The target is the bacterial co-chaperonin GroES.

Target sequence: MATATKSDSTTNLKLKPLADRVVCQRDEAEETTAGGIVLPDSAKEKVNRARVIAVGPGKRDDNGTVHPLSVRPGDHVLLNKYGGDEFEVDALKYTIVKESDILAVIEN

Starting nanobody, numbered sequentially along the chain: QVQLVETGGGLVQPGGSLRLSCTASGFTLKFWPMTWYRQAPGKQRELVAVISYSGKETNYTDSVRGRFTISRDNTKNMVYLQMNSLKPEDTAVYYCNVTLSGSWGQGTQVTVSS

Predicted starting complex, target first:
């Protein structure tokens, strides 16, 4: 995916996800074992861990009550393997997902 | 409403070096992708460098590639811009930014002149 031009709005882009959407940045894939052995391509699975960058305000119900998301910016999460849409800003990759594609918050 | 603090600017001769630093009061930067921008007088603010939250992915605008290096030290809650081989064209106010959040620092002035 091509990035926007340097004079484009993406240089100063501010993204606010709508409703129950969440912008994440996935962790980098592991390429070697602890001993430095390069993992074969069949062992390099899609990384389903990500850092939450921005969250939407939540869904509004029929009574007008907004139900905030269960995740907050800065959380480390497990994502649905096939969920979300990827995009790039300034050559960094991000994923926008629905809250339902977030399976768990990783706690240390 | 993150308040970012840039430091390390100053007056330097062409060919010199400066190291800019970025942090925030009461806010941990280590979980966030970060961007450096600059704005010269009378010009639009422009991208300089970006870094992923982990620090493993970086990118630069062409005019600084090979001369500037963005990095982070998450144990010190710092993001840096090492600027080498400075040119008069690099004169600007430099800002750090939490990527996609619209949060801006106060900026630090870099002036390159003989």
């Amino acid at each position: 995916m091509a990035t926007a031009t340097k004079s484009d709005s993406t240089t100063n882009l501010k993204l606010k996800p709508l409703a129950d959407r969440v912008v994440c940045q996935r962790d980098e894939a592991e390429e070697t074992t602890a001993g430095g052995i390069v993992l074969p391509d069949s062992a390099k699975e899609k990384v389903n861990r990500a850092r939450v960058i921005a969250v939407g305000p939540g869904k509004r119900d029929d009574n007008g009550t907004v139900h905030p998301l269960s995740v907050r910016p800065g959380d480390h999460v497990l994502l649905n393997k096939y969920g979300g849409d990827e995009f790039e800003v300034d050559a960094l990759k991000y994923t926008i997902v629905k809250e339902s594609d977030i399976l768990a918050v990783i706690e240390n | 409403q993150v308040q970012l603090v840039e430091t390390g600017g100053g007056l330097v001769q062409p060919g010199g070096s400066l190291r800019l630093s970025c942090t925030a009061s009461g806010f941990t930067l280590k979980f966030w992708p970060m961007t450096w921008y600059r704005q010269a007088p009378g010009k639009q603010r422009e991208l300089v460098a970006v870094i992923s939250y982990s620090g493993k992915e970086t990118n630069y605008t062409d005019s600084v590639r090979g001369r500037f290096t963005i990095s982070r030290d998450n144990t010190k809650n710092m993001v840096y811009l090492q600027m080498n081989s400075l040119k008069p064209e690099d004169t600007a106010v430099y800002y750090c930014n939490v990527t996609l959040s619209g949060s801006w620092g106060q900026g630090t002035q870099v002036t390159v002149s003989s």

All structures and binding effects described here are computed predictions, not measurements.

## Round 1: K56R

The first mutation exchanges Lys56, in the binder's CDR2 loop, for arginine. The starting nanobody cannot be placed reliably on GroES, so the lysine's contacts are unknown.

The binder bearing K56R is predicted to perform like the parent sequence, meaning the best design so far. The swap preserves the positive charge, leaves the placement uncertain and is not kept.

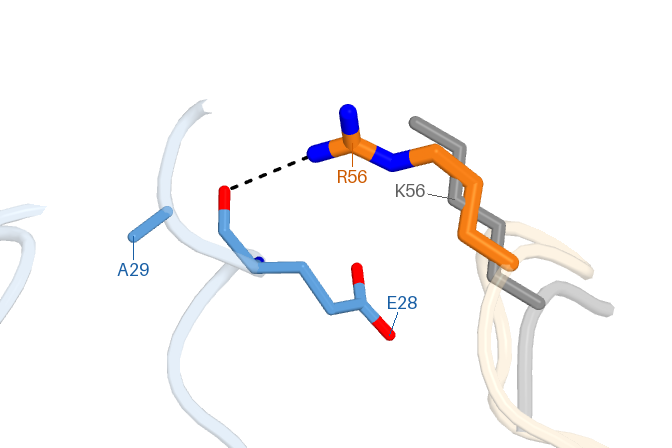
K56R near target Glu28 and Ala29, with the old side chain in gray, the new one in orange and target residues in blue. These views use one predicted model apiece and draw its polar contacts as dashes; some don't hold up in repeat predictions, and the text doesn't count them.

## Round 2: F31Y

Phe31 in CDR1, whose partners are also unknown, gains a hydroxyl group. The computed effect of F31Y on binding is neutral. No dependable binding geometry emerges to explain this, and Phe31 stays.

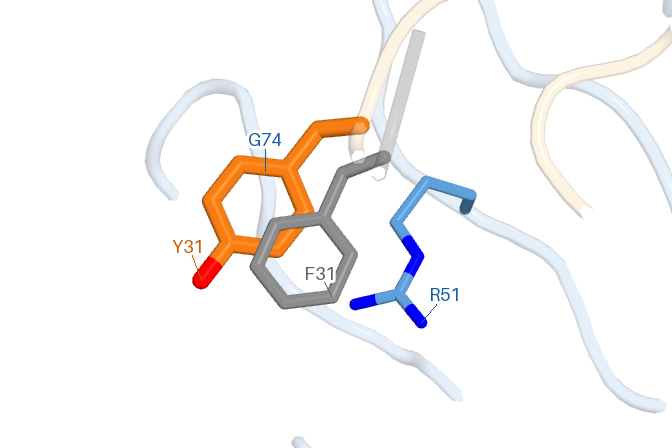
F31Y with target Arg51 and Gly74.

## Round 3: V50Q

Val50 in CDR2, likewise without assignable contacts, becomes the longer, polar glutamine. With V50Q, predicted binding comes out weaker than for the parent sequence. The position may prefer a compact hydrophobic group, though there are no reliable contacts to confirm that. Valine remains.

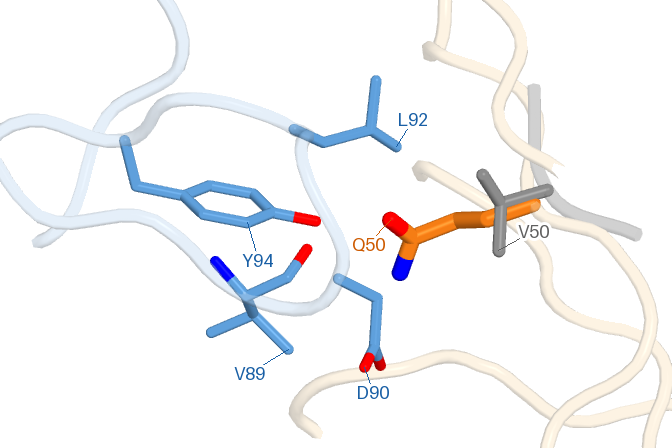
V50Q with target Val89, Asp90, Leu92 and Tyr94.

## Round 4: S54T

Ser54 in CDR2 has no established partner, and threonine adds a methyl group to it. For the S54T variant, binding to the target is predicted to improve.

The nanobody now takes a defined position, with Thr54 hydrogen bonding to target Glu28 and resting against it. The hydroxyl suits a carboxylate, and the methyl plausibly adds packing and restricts motion. S54T joins the parent sequence.

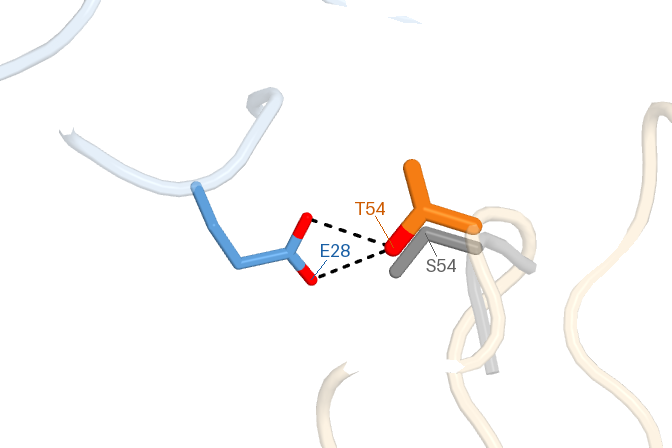
S54T beside target Glu28.

## Round 5: S52R

Ser52 in CDR2, which also hydrogen bonds to target Glu28, becomes arginine. The binder bearing S52R is predicted to underperform the parent sequence.

Its placement becomes uncertain. A positive charge looks attractive beside glutamate, but arginine may be too long to fit where serine does. Ser52 stays.

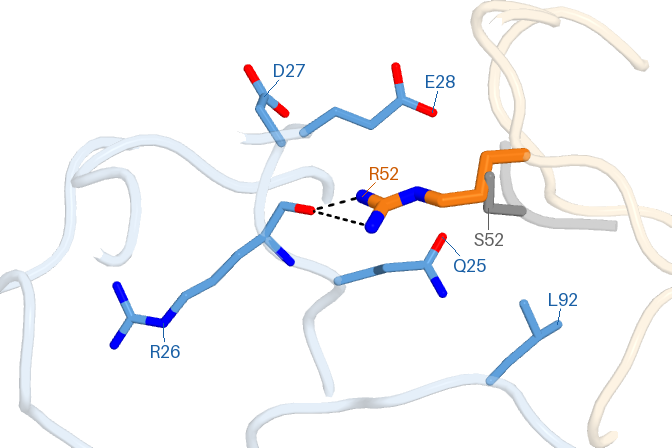
S52R with target Gln25, Arg26, Asp27, Glu28 and Leu92.

## Round 6: S52F

Phenylalanine now replaces the same serine, a partner of target Glu28. The modelled effect of S52F on binding is strongly detrimental.

No clear arrangement of the complex survives. The ring cannot supply the hydrogen bond and probably crowds a polar site, and the mutation is dropped.

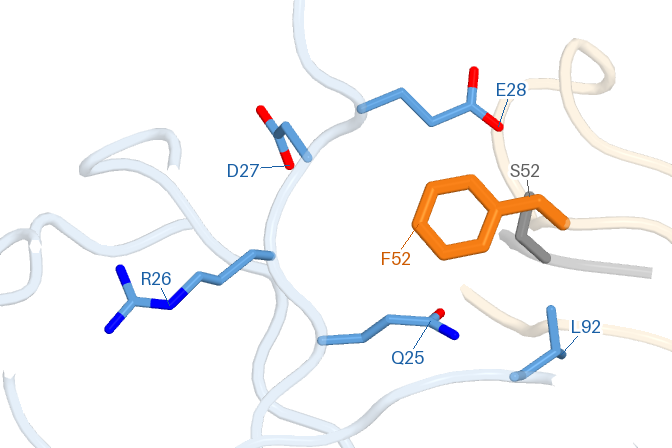
S52F with target Gln25, Arg26, Asp27, Glu28 and Leu92.

## Round 7: F31D

Binder Phe31, which in the current parent lies against target Arg51 and Gly74, becomes aspartate. With F31D, computed binding comes out weaker than for the parent sequence.

The variant has no trustworthy binding geometry. Any attraction to target Arg51 seemingly fails to replace the ring's broad packing surface, so Phe31 is retained.

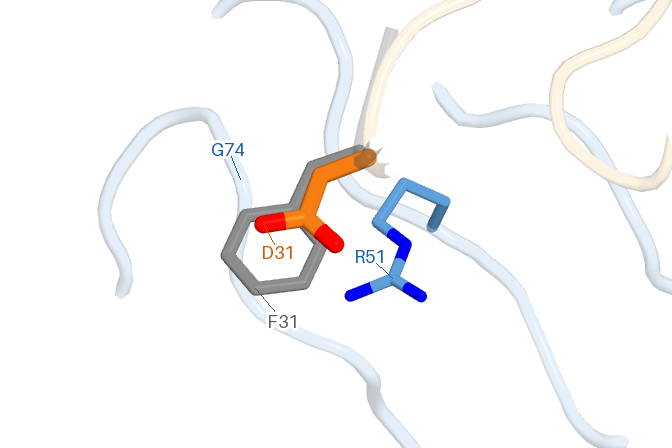
F31D with target Arg51 and Gly74.

## Round 8: F31D/L100V

This round pairs the same replacement of Phe31 with a shortening of CDR3 Leu100, which contacts target Leu15, Val89 and Tyr94. For the F31D/L100V variant, predicted binding deteriorates sharply.

Again the complex is poorly defined. The loss exceeds that of F31D alone, suggesting that valine adds a cost, perhaps by falling short of the hydrophobic patch. Neither mutation is kept.

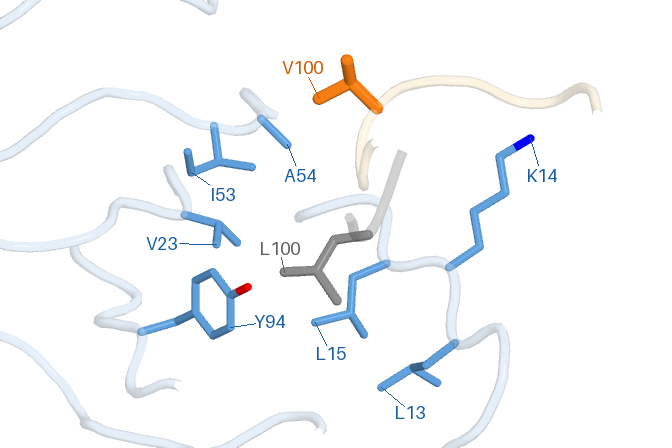
L100V, overlaid on the parent's pose, with target Leu13, Lys14, Leu15, Val23, Ile53, Ala54 and Tyr94.

## Round 9: T99V/L100W

In CDR3, Thr99 becomes valine and Leu100 becomes tryptophan. The threonine only grazes target Ile53 and Tyr94, while the leucine sits against target Leu15, Val89 and Tyr94. The binder bearing T99V/L100W is expected to perform like the parent sequence.

Trp100 keeps the leucine's partners and adds target Val23 and Phe87, while Val99 just brushes Tyr94. Binder Asn59 gains a hydrogen bond to the backbone of target Asp90. However, binder Pro33, Tyr37 and Val50 lose their packing against target Tyr94, Thr11 and Asp90, respectively. Gains and losses may cancel, and the parent is unchanged.

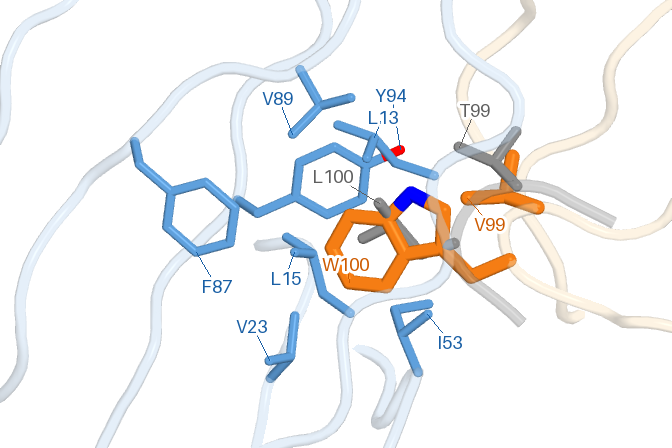
T99V/L100W with target Leu13, Leu15, Val23, Ile53, Phe87, Val89 and Tyr94.

## Round 10: S52K

Lysine takes the place of binder Ser52, which hydrogen bonds to target Glu28. The predicted effect of S52K on binding is detrimental.

The nanobody again lacks a settled position. All three larger residues tried here fare worse, suggesting that a small hydrogen bonding group matters more than complementary charge. Serine is retained.

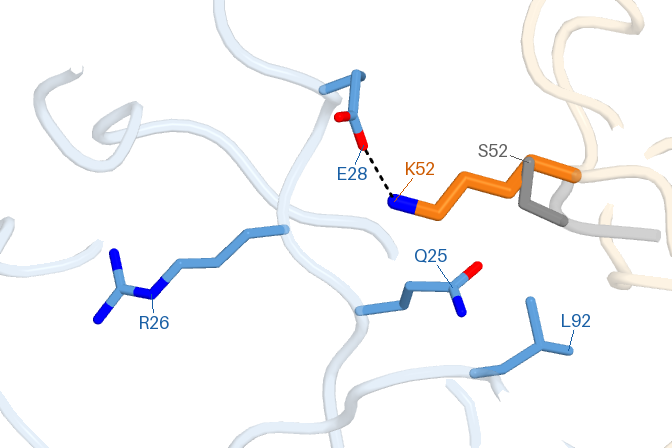
S52K with target Gln25, Arg26, Glu28 and Leu92.

## Round 11: E57Y

Glu57 in CDR2, which lies against the similarly charged target Glu28, becomes tyrosine. With E57Y, modelled binding comes out stronger than for the parent sequence.

Tyr57 contacts target Glu28 and Leu92 and hydrogen bonds to the backbone of Ala91. Binder Thr99 also gains a hydrogen bond to target Tyr94. The mutation probably relieves charge repulsion while adding a ring that suits the leucine, and it is carried forward.

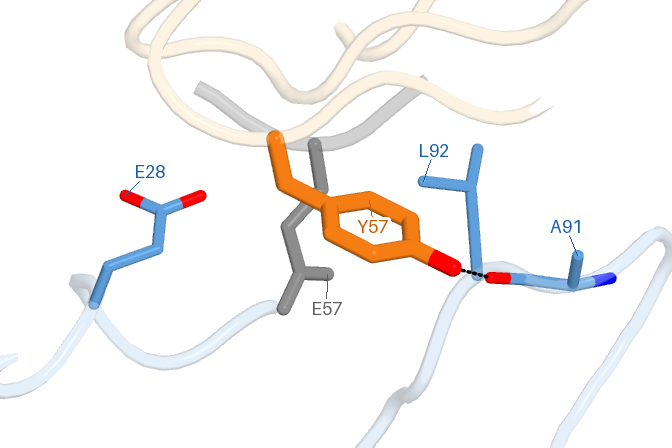
E57Y with target Glu28, Ala91 and Leu92.

## Round 12: W32F

Trp32 in CDR1, resting on target Ile53 and Pro73, becomes phenylalanine. For the W32F variant, binding is predicted to improve.

Phe32 keeps both partners. Elsewhere, binder Arg45 meets target Thr11, and binder Tyr57 loses its contact with target Glu28. These changes do not clearly explain the gain, although the smaller ring may fit more comfortably. W32F enters the parent sequence.

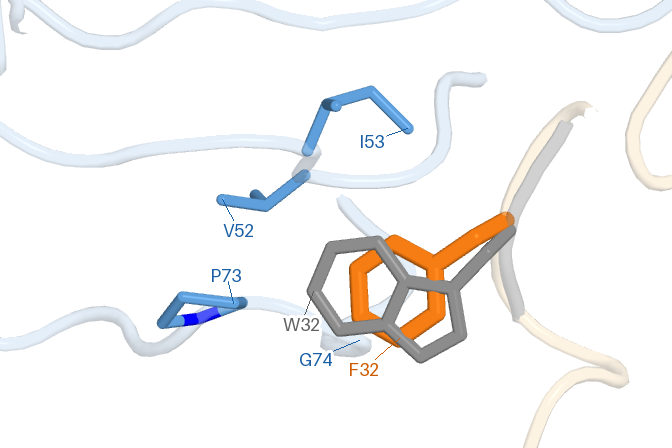
W32F with target Val52, Ile53, Pro73 and Gly74.

## Round 13: G102Y

Gly102 in CDR3, whose backbone hydrogen bonds to target Asn12, becomes tyrosine. The binder bearing G102Y is computed to underperform the parent sequence.

Tyr102 leans on target Lys14, but the bond to Asn12 disappears. So do a backbone hydrogen bond between binder Leu100 and target Leu15, and the contacts of binder Arg45 and Trp104 with target Thr11. Glycine probably lets the two chains approach closely, and it stays.

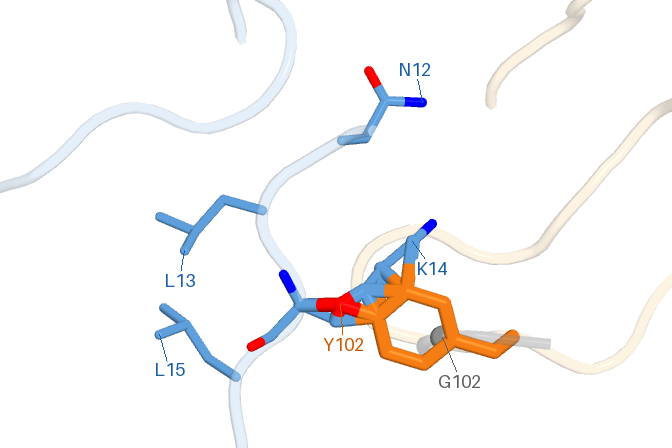
G102Y with target Asn12, Leu13, Lys14 and Leu15.

## Round 14: T99P/L100F

Binder Thr99, hydrogen bonded to target Tyr94, becomes proline, and Leu100 becomes phenylalanine. The leucine contacts target Leu15, Val89 and Tyr94 and shares a backbone hydrogen bond with Leu15. The predicted effect of T99P/L100F on binding is favorable.

Phe100 spreads across target Leu15, Val23, Ile53, Ala54, Phe87 and Tyr94, while Pro99 only skims Ile53, Leu92 and Tyr94. Binder Phe32 and Tyr53 gain packing against target Gly74 and Gln25, respectively. Both hydrogen bonds are lost, as are the Val89 contact and the packing of binder Tyr37 against target Thr11 and Asp90 and of binder Arg45 against Thr11.

The ring may fill the hydrophobic patch while proline stiffens the loop, but neither mutation is tested alone, so the credit cannot be divided. Both are kept.

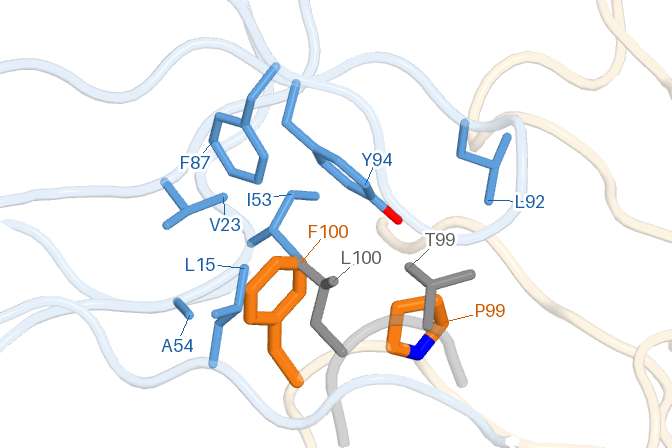
T99P/L100F with target Leu15, Val23, Ile53, Ala54, Phe87, Leu92 and Tyr94.

## Round 15: F32H

Binder Phe32, now touching target Ile53, Pro73 and Gly74, becomes histidine. With F32H, predicted binding comes out weaker than for the parent sequence.

His32 makes only glancing contact with Ile53 and Pro73. Its smaller, more polar ring seems a poorer match for this nonpolar surface, and Phe32 remains.

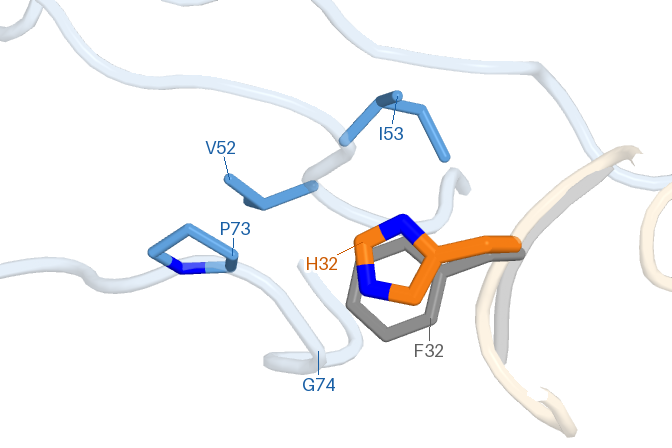
F32H with target Val52, Ile53, Pro73 and Gly74.

## Round 16: Y53A

Tyr53 in CDR2 becomes alanine. The tyrosine lies against target Gln25, Asp27 and Arg51, hydrogen bonding to Asp27 and, through its backbone, to Gln25. For the Y53A variant, modelled binding deteriorates greatly.

Ala53 holds no lasting contact. Binder Pro33 trades target Ile53 for Leu92, and binder Phe100 picks up target Val89, but these shifts apparently cannot replace the tyrosine's packing and hydrogen bonds. Tyr53 stays.

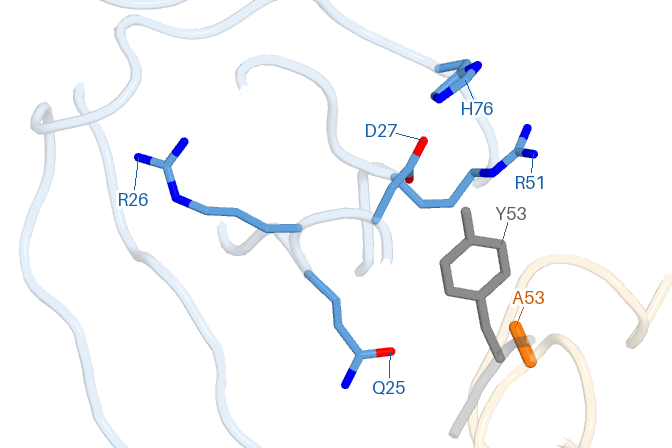
Y53A with target Gln25, Arg26, Asp27, Arg51 and His76.

## The resulting design

The best design, from round 14, carries W32F/S54T/E57Y/T99P/L100F. It is predicted to bind far better than the starting nanobody, with moderate confidence in the modelled interface.

Final sequence: QVQLVETGGGLVQPGGSLRLSCTASGFTLKFFPMTWYRQAPGKQRELVAVISYTGKYTNYTDSVRGRFTISRDNTKNMVYLQMNSLKPEDTAVYYCNVPFSGSWGQGTQVTVSS

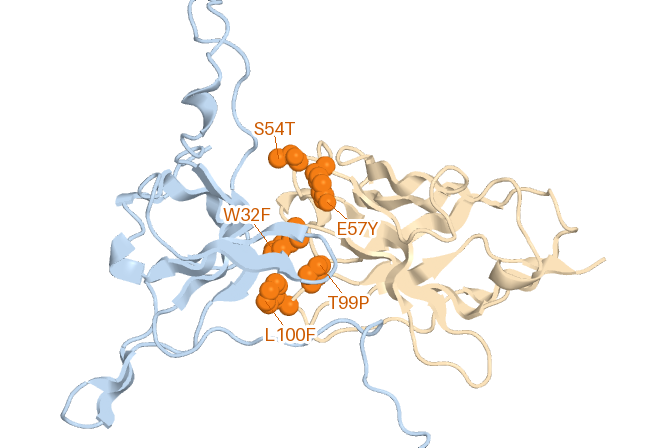
The final complex, with GroES in pale blue, the nanobody in pale orange and the mutated side chains as orange spheres.

## What GroES wants from a binder

The predictions favor aromatic rings on the target's nonpolar surfaces. Binder Phe100, alongside Pro99, covers the patch around target Leu15, Val23, Phe87 and Tyr94. In CDR1, Phe31 covers target Arg51 and Gly74, while Phe32 and Pro33 meet target Ile53. At position 32, phenylalanine is preferred to both tryptophan and histidine.

At the acidic loop containing target Asp27 and Glu28, they favor neutral hydroxyl groups on the binder: a small Ser52, an aromatic Tyr53 and Thr54. Nearby, binder Tyr57 reaches target Ala91 and Leu92, supported by Val50 and Asn59, while framework Tyr37 and Leu47 engage target Asp90.

The predictions argue against long or bulky residues at binder position 52, even positive ones, and against acidic residues at 31 or 57. They also disfavor glutamine at 50, a large ring in place of Gly102, and trimming the side chain at 53 or, probably, at 100.